# Shaping a minibinder for flavin reductase

Our target is flavin reductase from Eubacteriales.

Target sequence: MNRFSPLPATAWNPVFDRIGKDWMLISASDGARENVMTASWGGIGVVWNRPVAVCLIRPERFTFPLAEAASRLALSFLPSSRRDALTFCGRESGRDHPDKFAAAGLTVLHDGGVPYPAEAETVLLCRKLYASDLCAERFLDPEIPRTCYRTGGLHRVYVCEIEKVLKKG

Starting binder sequence: MSPRERRAALDQLADRGDALYNELLEFMDETGIGTERDKGIANRLVQNYFDAAEASNLEELAEIVQEIEEKLEEVRRRA

Co-folded model of the target and the binder:
């Protein structure tokens, strides 16, 4: 019998829970400073025949100027036992923590100058391909700007090629 | 409000906000009561909470912590 059964959108691929439920860390360096922040929004896909990650960073976040200056960045997924680090990196600003990795209880490692936490289960090392600012007039669903951008700046969207995946065994 | 009092208020709101959003997410996960729409709203609230806390925006942080508390009460009423 040819019958379709509905699934919740987040059930057909683990990436939805990995980003939206488990969250990830975004880390970047401008060559002088490095920082790390928590993100629960993003995407993984294929664009321009390349595996890509989509990263959203608000202009108000301390990481924003570092991510702007950097050509590469890292997306890191921690084990559930380190949820404390994800809470810390989401809430706390690098403005107040010159070594935010250490303040979060994370050990920073580098791949060609790109910082990432040793405690990650998976790291996506990415190179920026394209950047665009979300524009208020382009939202086709007006609930989004009303609820997500009431007081904060519209995200800059980066589409980044995933050049290397580091995975713990 | 003095800088010291403002910092204390931010710390208190952050402690309360952490407790509330974790309870909201845990409640929905453990009971299965939240719909996909409820989970989406909760995720948005957590993101807004992080942004306000990172920016040290006391008035916005207080409003979002209240919104999280109200959402938690809403989903609990359906238990």
């Amino acid at each position: 019998m040819n019958r379709f059964s509905p699934l919740p959108a987040t059930a057909w691929n683990p990436v939805f829970d990995r980003i939206g439920k488990d969250w990830m860390l975004i880390s970047a360096s401008d060559g002088a400073r490095e920082n790390v922040m928590t993100a629960s929004w993003g995407g993984i896909g294929v664009v321009w025949n390349r595996p890509v990650a989509v990263c959203l960073i608000r202009p108000e976040r301390f990481t924003f100027p570092l991510a702007e200056a950097a050509s590469r960045l890292a997306l890191s997924f921690l084990p559930s036992s380190r949820r404390d680090a994800l809470t810390f990196c989401g809430r706390e600003s690098g403005r107040d923590h010159p070594d935010k990795f250490a303040a979060a209880g994370l050990t920073v490692l580098h791949d060609g100058g790109v910082p990432y936490p040793a405690e990650a289960e998976t790291v996506l090392l990415c190179r920026k391909l394209y950047a665009s600012d979300l524009c208020a007039e382009r939202f086709l669903d007006p609930e989004i700007p009303r609820t997500c951008y009431r007081t904060g700046g519209l995200h800059r969207v980066y589409v980044c090629e995933i050049e290397k995946v580091l995975k713990k065994g | 409000m003095s800088p010291r009092e403002r910092r204390a208020a931010l710390d208190q709101l952050a402690d309360r906000g952490d407790a509330l959003y974790n309870e909201l997410l845990e409640f929905m996960d453990e009971t299965g009561i939240g719909t996909e729409r409820d989970k989406g709203i909760a995720n948005r609230l957590v993101q807004n909470y992080f942004d306000a806390a990172e920016a040290s925006n006391l008035e916005e942080l207080a409003e979002i912590v209240q919104e999280i508390e109200e959402k938690l009460e809403e989903v609990r009423r359906r238990a």

All structures here are computed models, and the changes in binding are predictions that no experiment has tested.

## A53->Q

We begin with A53->Q, on the binder's second helix, where alanine rests against the target's R91. Predicted affinity is far lower, so we keep the starting design. Glutamine still meets R91, but binder E54 loses its backbone hydrogen bond to that residue, and binder F50 loses contact with target T87. The longer side chain probably crowds a close fit.

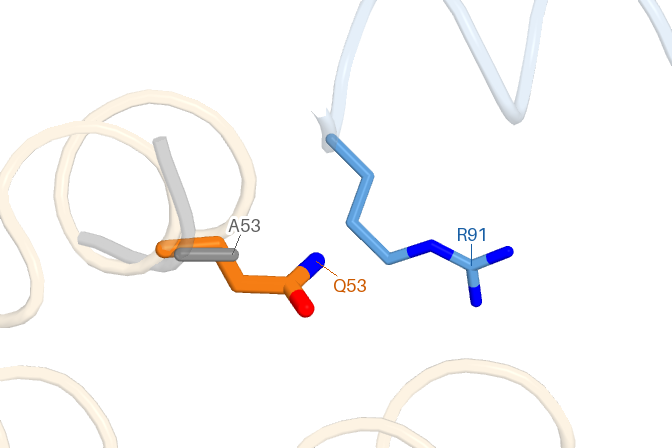
A53->Q beside target R91, with the old side chain in gray, the new one in orange and the target in blue. Dashes in these pictures mark polar contacts in a single prediction; only those that persist from model to model count as bonds in the text.

## D29->M + D51->S + A53->S

Next comes D29->M + D51->S + A53->S. Binder D29 forms a salt bridge with target K21, D51 pairs with target R58 and R61, and A53 touches target R91. The combination has lower predicted affinity, and we set it aside. The serines hydrogen-bond to the target's E60 and R91 backbone, respectively, but M29 finds no steady partner. The lost salt bridges may outweigh those gains.

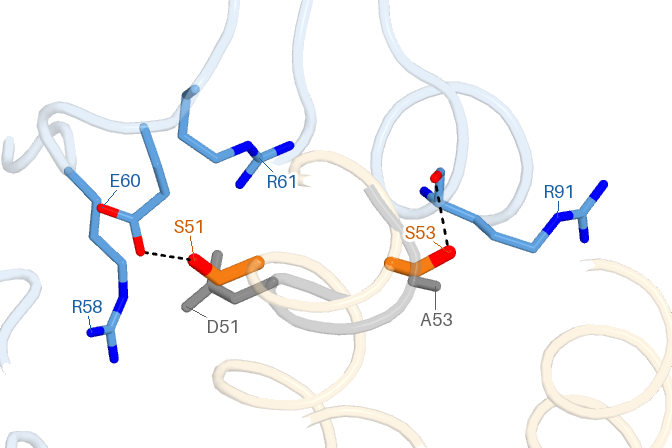
D51->S + A53->S with target R58, E60, R61 and R91.

## R37->M

R37->M replaces a second-helix arginine that pairs with target E143. Predicted affinity is about the same, so R37 stays. Methionine makes no lasting contact, while binder Q47 and S56 gain hydrogen bonds. Either the salt bridge contributes little or those bonds compensate.

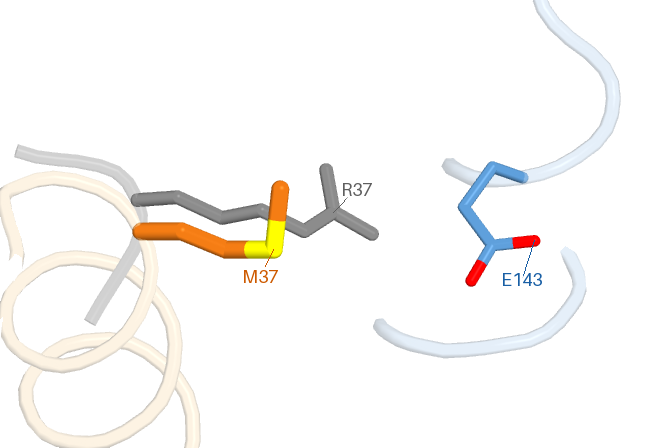
R37->M near target E143.

## Y21->H + F50->Q + E63->D

Y21->H + F50->Q + E63->D alters all three helices. Binder Y21 contacts target W23 and T87, F50 nestles among target W23, T87, G90 and R91, and E63 pairs with target R150. Here predicted affinity comes out lower, and the start remains the best design so far. H21 and D63 only graze their partners, and Q50 keeps just W23 and G90. Reduced aromatic packing is a plausible cause, though we cannot separate the mutations.

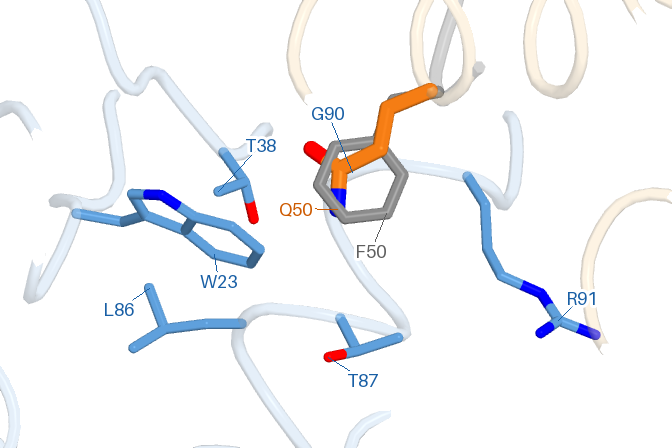
F50->Q among target W23, T87, G90 and R91.

## D18->I

On the first helix, D18->I replaces an aspartate that forms a salt bridge with target R91. Predicted affinity is higher, and we carry this mutation forward. Isoleucine lies against target T87, which loses its hydrogen bond to binder Y21, and binder D15 takes over the bridge to R91. The binder seems to gain nonpolar contact while keeping that arginine paired.

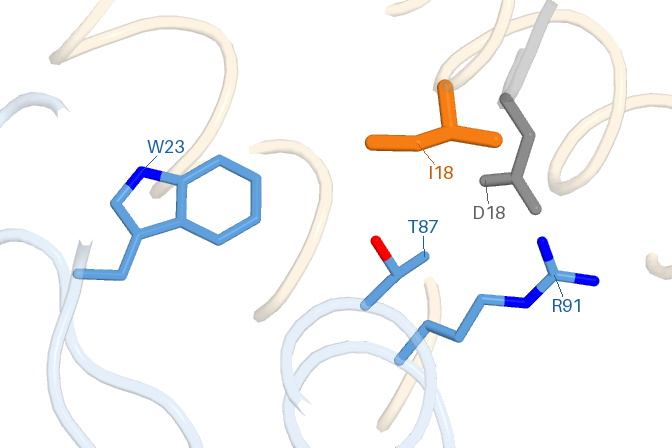
D18->I with target W23, T87 and R91.

## I18->K

Now I18->K puts a positive charge where isoleucine touches target T87. This gives lower predicted affinity, so we keep I18. Lysine still reaches T87 and even adds a salt bridge to target D84. Since isoleucine beats both charged residues, the position probably prefers a nonpolar side chain, which costs less to remove from water.

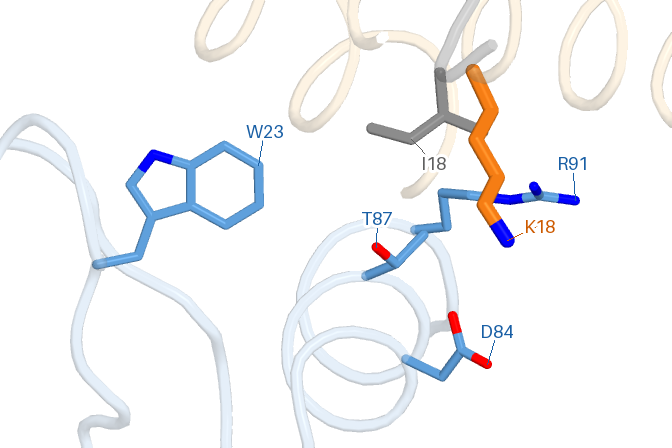
I18->K with target W23, D84, T87 and R91.

## E36->M + S56->D

Consider E36->M + S56->D. Binder E36, on the second helix, touches target P8 and hydrogen-bonds to T10, while the loop residue S56 brushes target R95. Predicted affinity is essentially unchanged, and neither mutation is kept. M36 retains only P8. D56 pairs with R95 but also sits near the target's negative D96, so gains and losses may cancel.

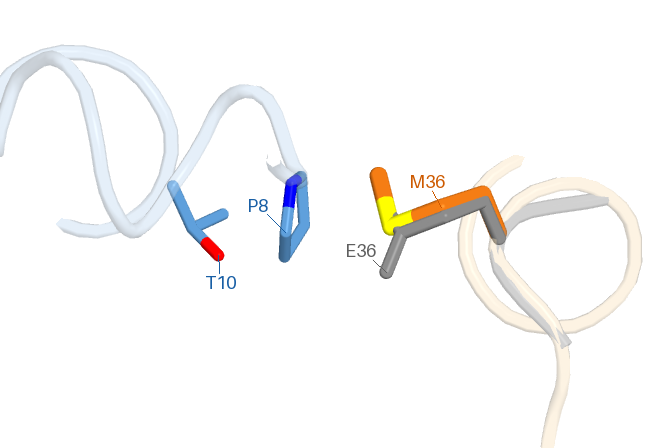
E36->M beside target P8 and T10.

## R44->Y + F50->Y + E60->Q

In R44->Y + F50->Y + E60->Q, we change the arginine against target T147 and C148, the phenylalanine between target W23 and R91, and the glutamate paired with target R150. Predicted affinity is much lower, and the design is dropped. Both tyrosines preserve the old packing, Y44 adds target W41, and Q60 trades the salt bridge for a hydrogen bond to target T151. Binder E36 slips off target P8, and Q47 off the target's S40 backbone. These shifts do not clearly explain so large a loss.

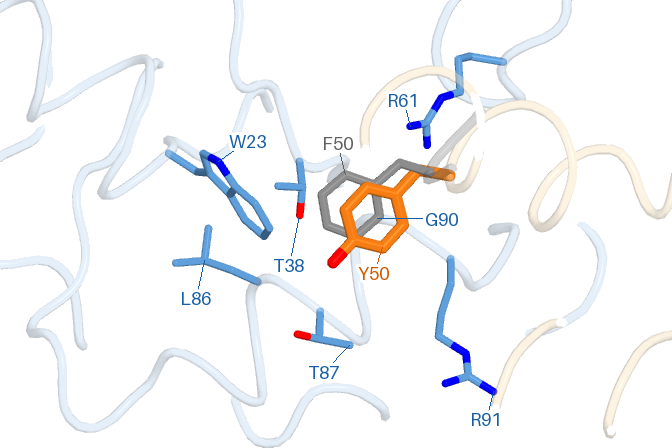
F50->Y among target W23, T38, T87, G90 and R91.

## L25->T + E36->F + Q47->Y

Now take L25->T + E36->F + Q47->Y. Binder L25 grazes target R83, E36 meets target P8 and T10, and Q47 hydrogen-bonds to target S40 while leaning on W41. The result is lower predicted affinity, so none is retained. T25 and F36 have no stable partners, and Y47 keeps W41 but exchanges S40 for target H155. Losing the S40 bonds may be part of the cost.

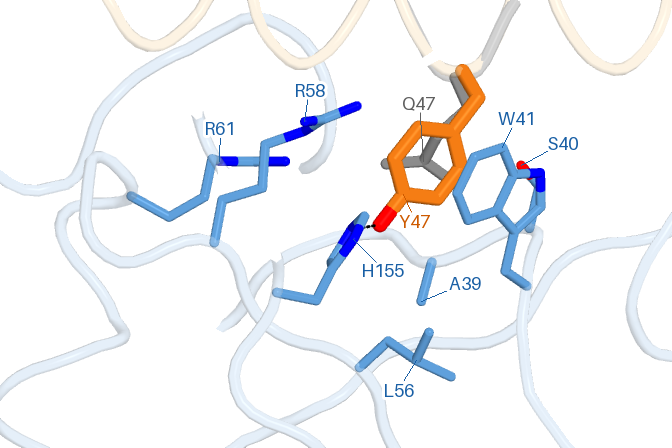
Q47->Y with target S40, W41 and H155.

## D29->W

D29->W places a large ring on the first helix, where aspartate pairs with target K21. Predicted affinity holds about level, and D29 stays. Tryptophan and binder L25 now both lie against K21. Lysine offers a hydrocarbon stem as well as a charge, so packing may substitute for the salt bridge.

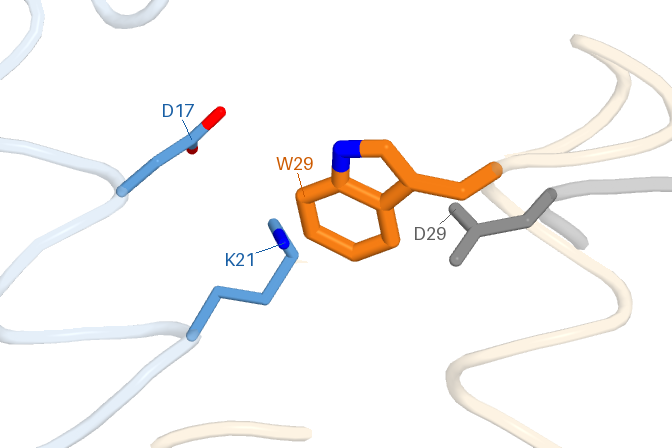
D29->W near target D17 and K21.

## E59->A + I64->V + R76->K

E59->A + I64->V + R76->K is confined to the third helix. Of these residues only I64 reaches the target, skimming R150. We see no real change in predicted affinity and keep none of them. The replacements make no persistent contacts, which suggests these positions matter little to the interface.

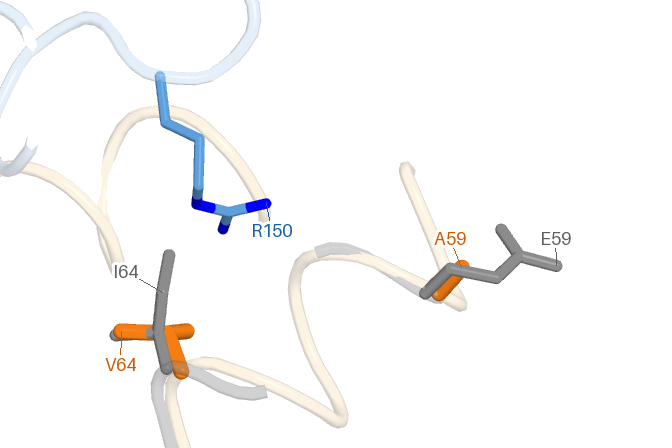
I64->V + E59->A with target R150.

## E54->M

Back on the second helix, E54->M replaces a glutamate that pairs with target R61 and hydrogen-bonds with target F62, R91, S93 and R95, partly through backbone atoms. With methionine, predicted affinity is lower, so E54 remains. The new side chain fits against target R61, G90, R91 and S93, but the polar network is gone. Filling this space is apparently a poor substitute.

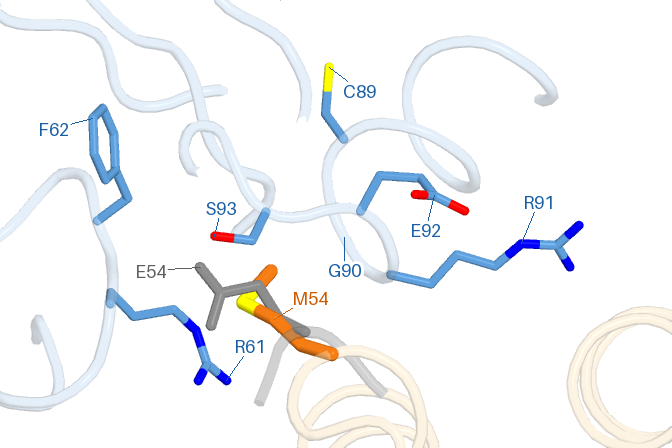
E54->M among target R61, F62, G90, R91 and S93.

## Y21->I + E36->I + V46->M

With Y21->I + E36->I + V46->M, we change Y21 and V46, which both rest on target W23, and E36, which contacts target P8 and T10. Predicted affinity ends up far lower, and we discard the set. M46 still meets W23, I21 hardly reaches it, and I36 keeps only P8. A similar loss at position 36 was tolerated in the design with M36, so suspicion falls on the changes around W23, though neither is isolated.

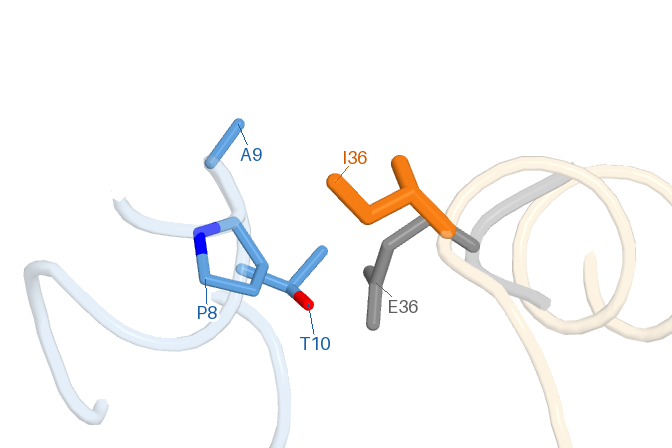
E36->I beside target P8, A9 and T10.

## E36->L + E60->H + I64->T

E36->L + E60->H + I64->T again changes the glutamate at target P8 and T10, along with binder E60, which pairs with target R150, and I64, which brushes it. This design has lower predicted affinity and is not kept. None of the new residues holds a contact, and binder E67 also loses its bridge to R150. Weaker charge pairing there may contribute.

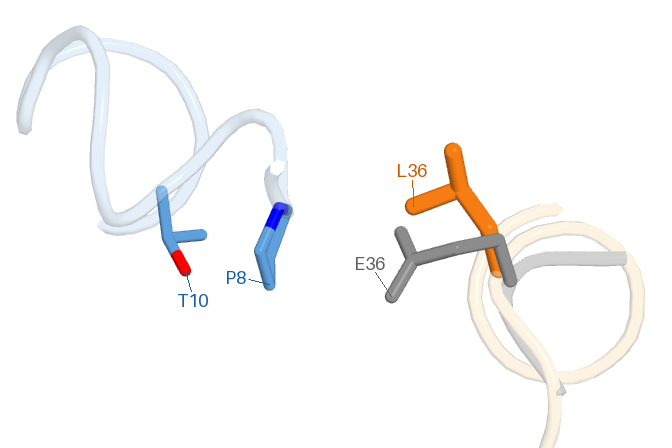
E36->L beside target P8 and T10.

## K39->Y + E63->H

Next is K39->Y + E63->H. In the best design so far, K39 on the second helix has no regular partner, and E63 on the third only skims target R150. Predicted affinity comes out higher, so both mutations join I18. H63 rests against R150 and hydrogen-bonds to it, although binder E67 loses its bridge there. Y39 lightly touches target K21, and binder E36 now bonds to the backbone of target A9 and T10. Any of these new contacts could account for the gain.

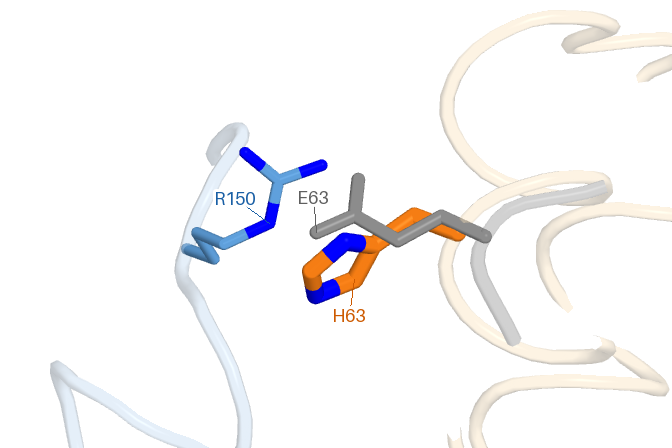
E63->H beside target R150.

## A14->G + L25->M + V46->I

Now consider A14->G + L25->M + V46->I. On the first helix, A14 grazes target R91 and L25 currently lacks a steady partner, while V46 on the second touches target W23. Together they give higher predicted affinity, and we carry all three forward. G14 still only grazes R91, M25 reaches target K21, and I46 stays on W23. Binder N43 and Q47 also gain hydrogen bonds around target G20 and W41. A snugger fit seems likely, but the credit belongs to the set.

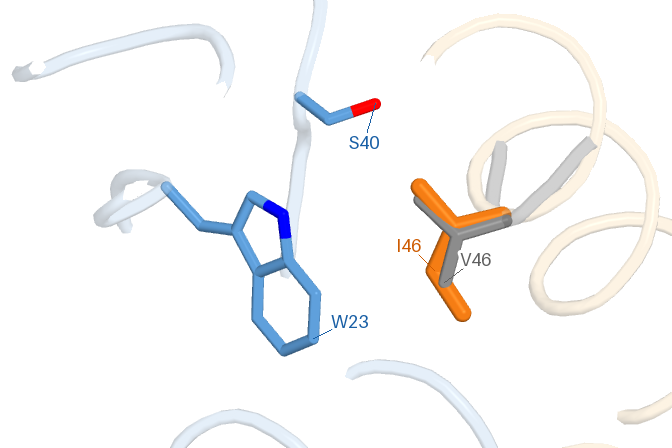
V46->I with target W23 and S40.

## H63->Y

H63->Y exchanges the third-helix ring that lies against target R150. Predicted affinity is about equal, so H63 stays. Tyrosine makes the same contact, suggesting that either flat ring suits this arginine.

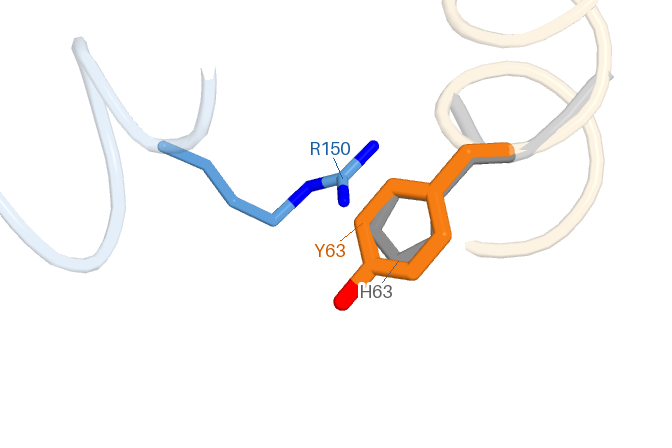
H63->Y beside target R150.

## What this target wants from a binder

The best design overall carries A14->G + D18->I + L25->M + K39->Y + V46->I + E63->H. Its predicted affinity is far higher than the start's, and its interface is modeled with confidence.

Final binder sequence: MSPRERRAALDQLGDRGIALYNELMEFMDETGIGTERDYGIANRLIQNYFDAAEASNLEELAHIVQEIEEKLEEVRRRA

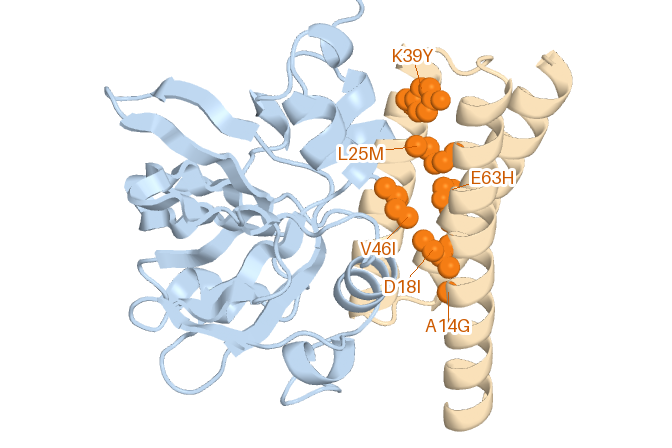
The final complex, with the target in pale blue, the binder in pale orange and side chains that differ from the start as orange spheres.

The predictions favor an interface carried mainly by the binder's second helix, with help from the first. Around target W23 and T87, they favor aromatic and nonpolar side chains: the binder's I18, Y21, I46 and F50. Beside this patch they favor polar partners, with binder Q47 bonding to target S40, and the acidic D51 and E54 facing the target's R58 and R61. Binder position 53 does best as a small alanine against target R91.

At the edges, the best model places binder M25 and Y39 against target K21, and an acidic E60 and the H63 ring against target R150, though support for these comes mostly from combined mutations. The predictions argue against a charge at binder position 18, a long side chain at 53 and loss of the carboxylate at 54. More tentatively, they also advise against removing the large aromatic rings at 21 and 50 or the acids at 51 and 60.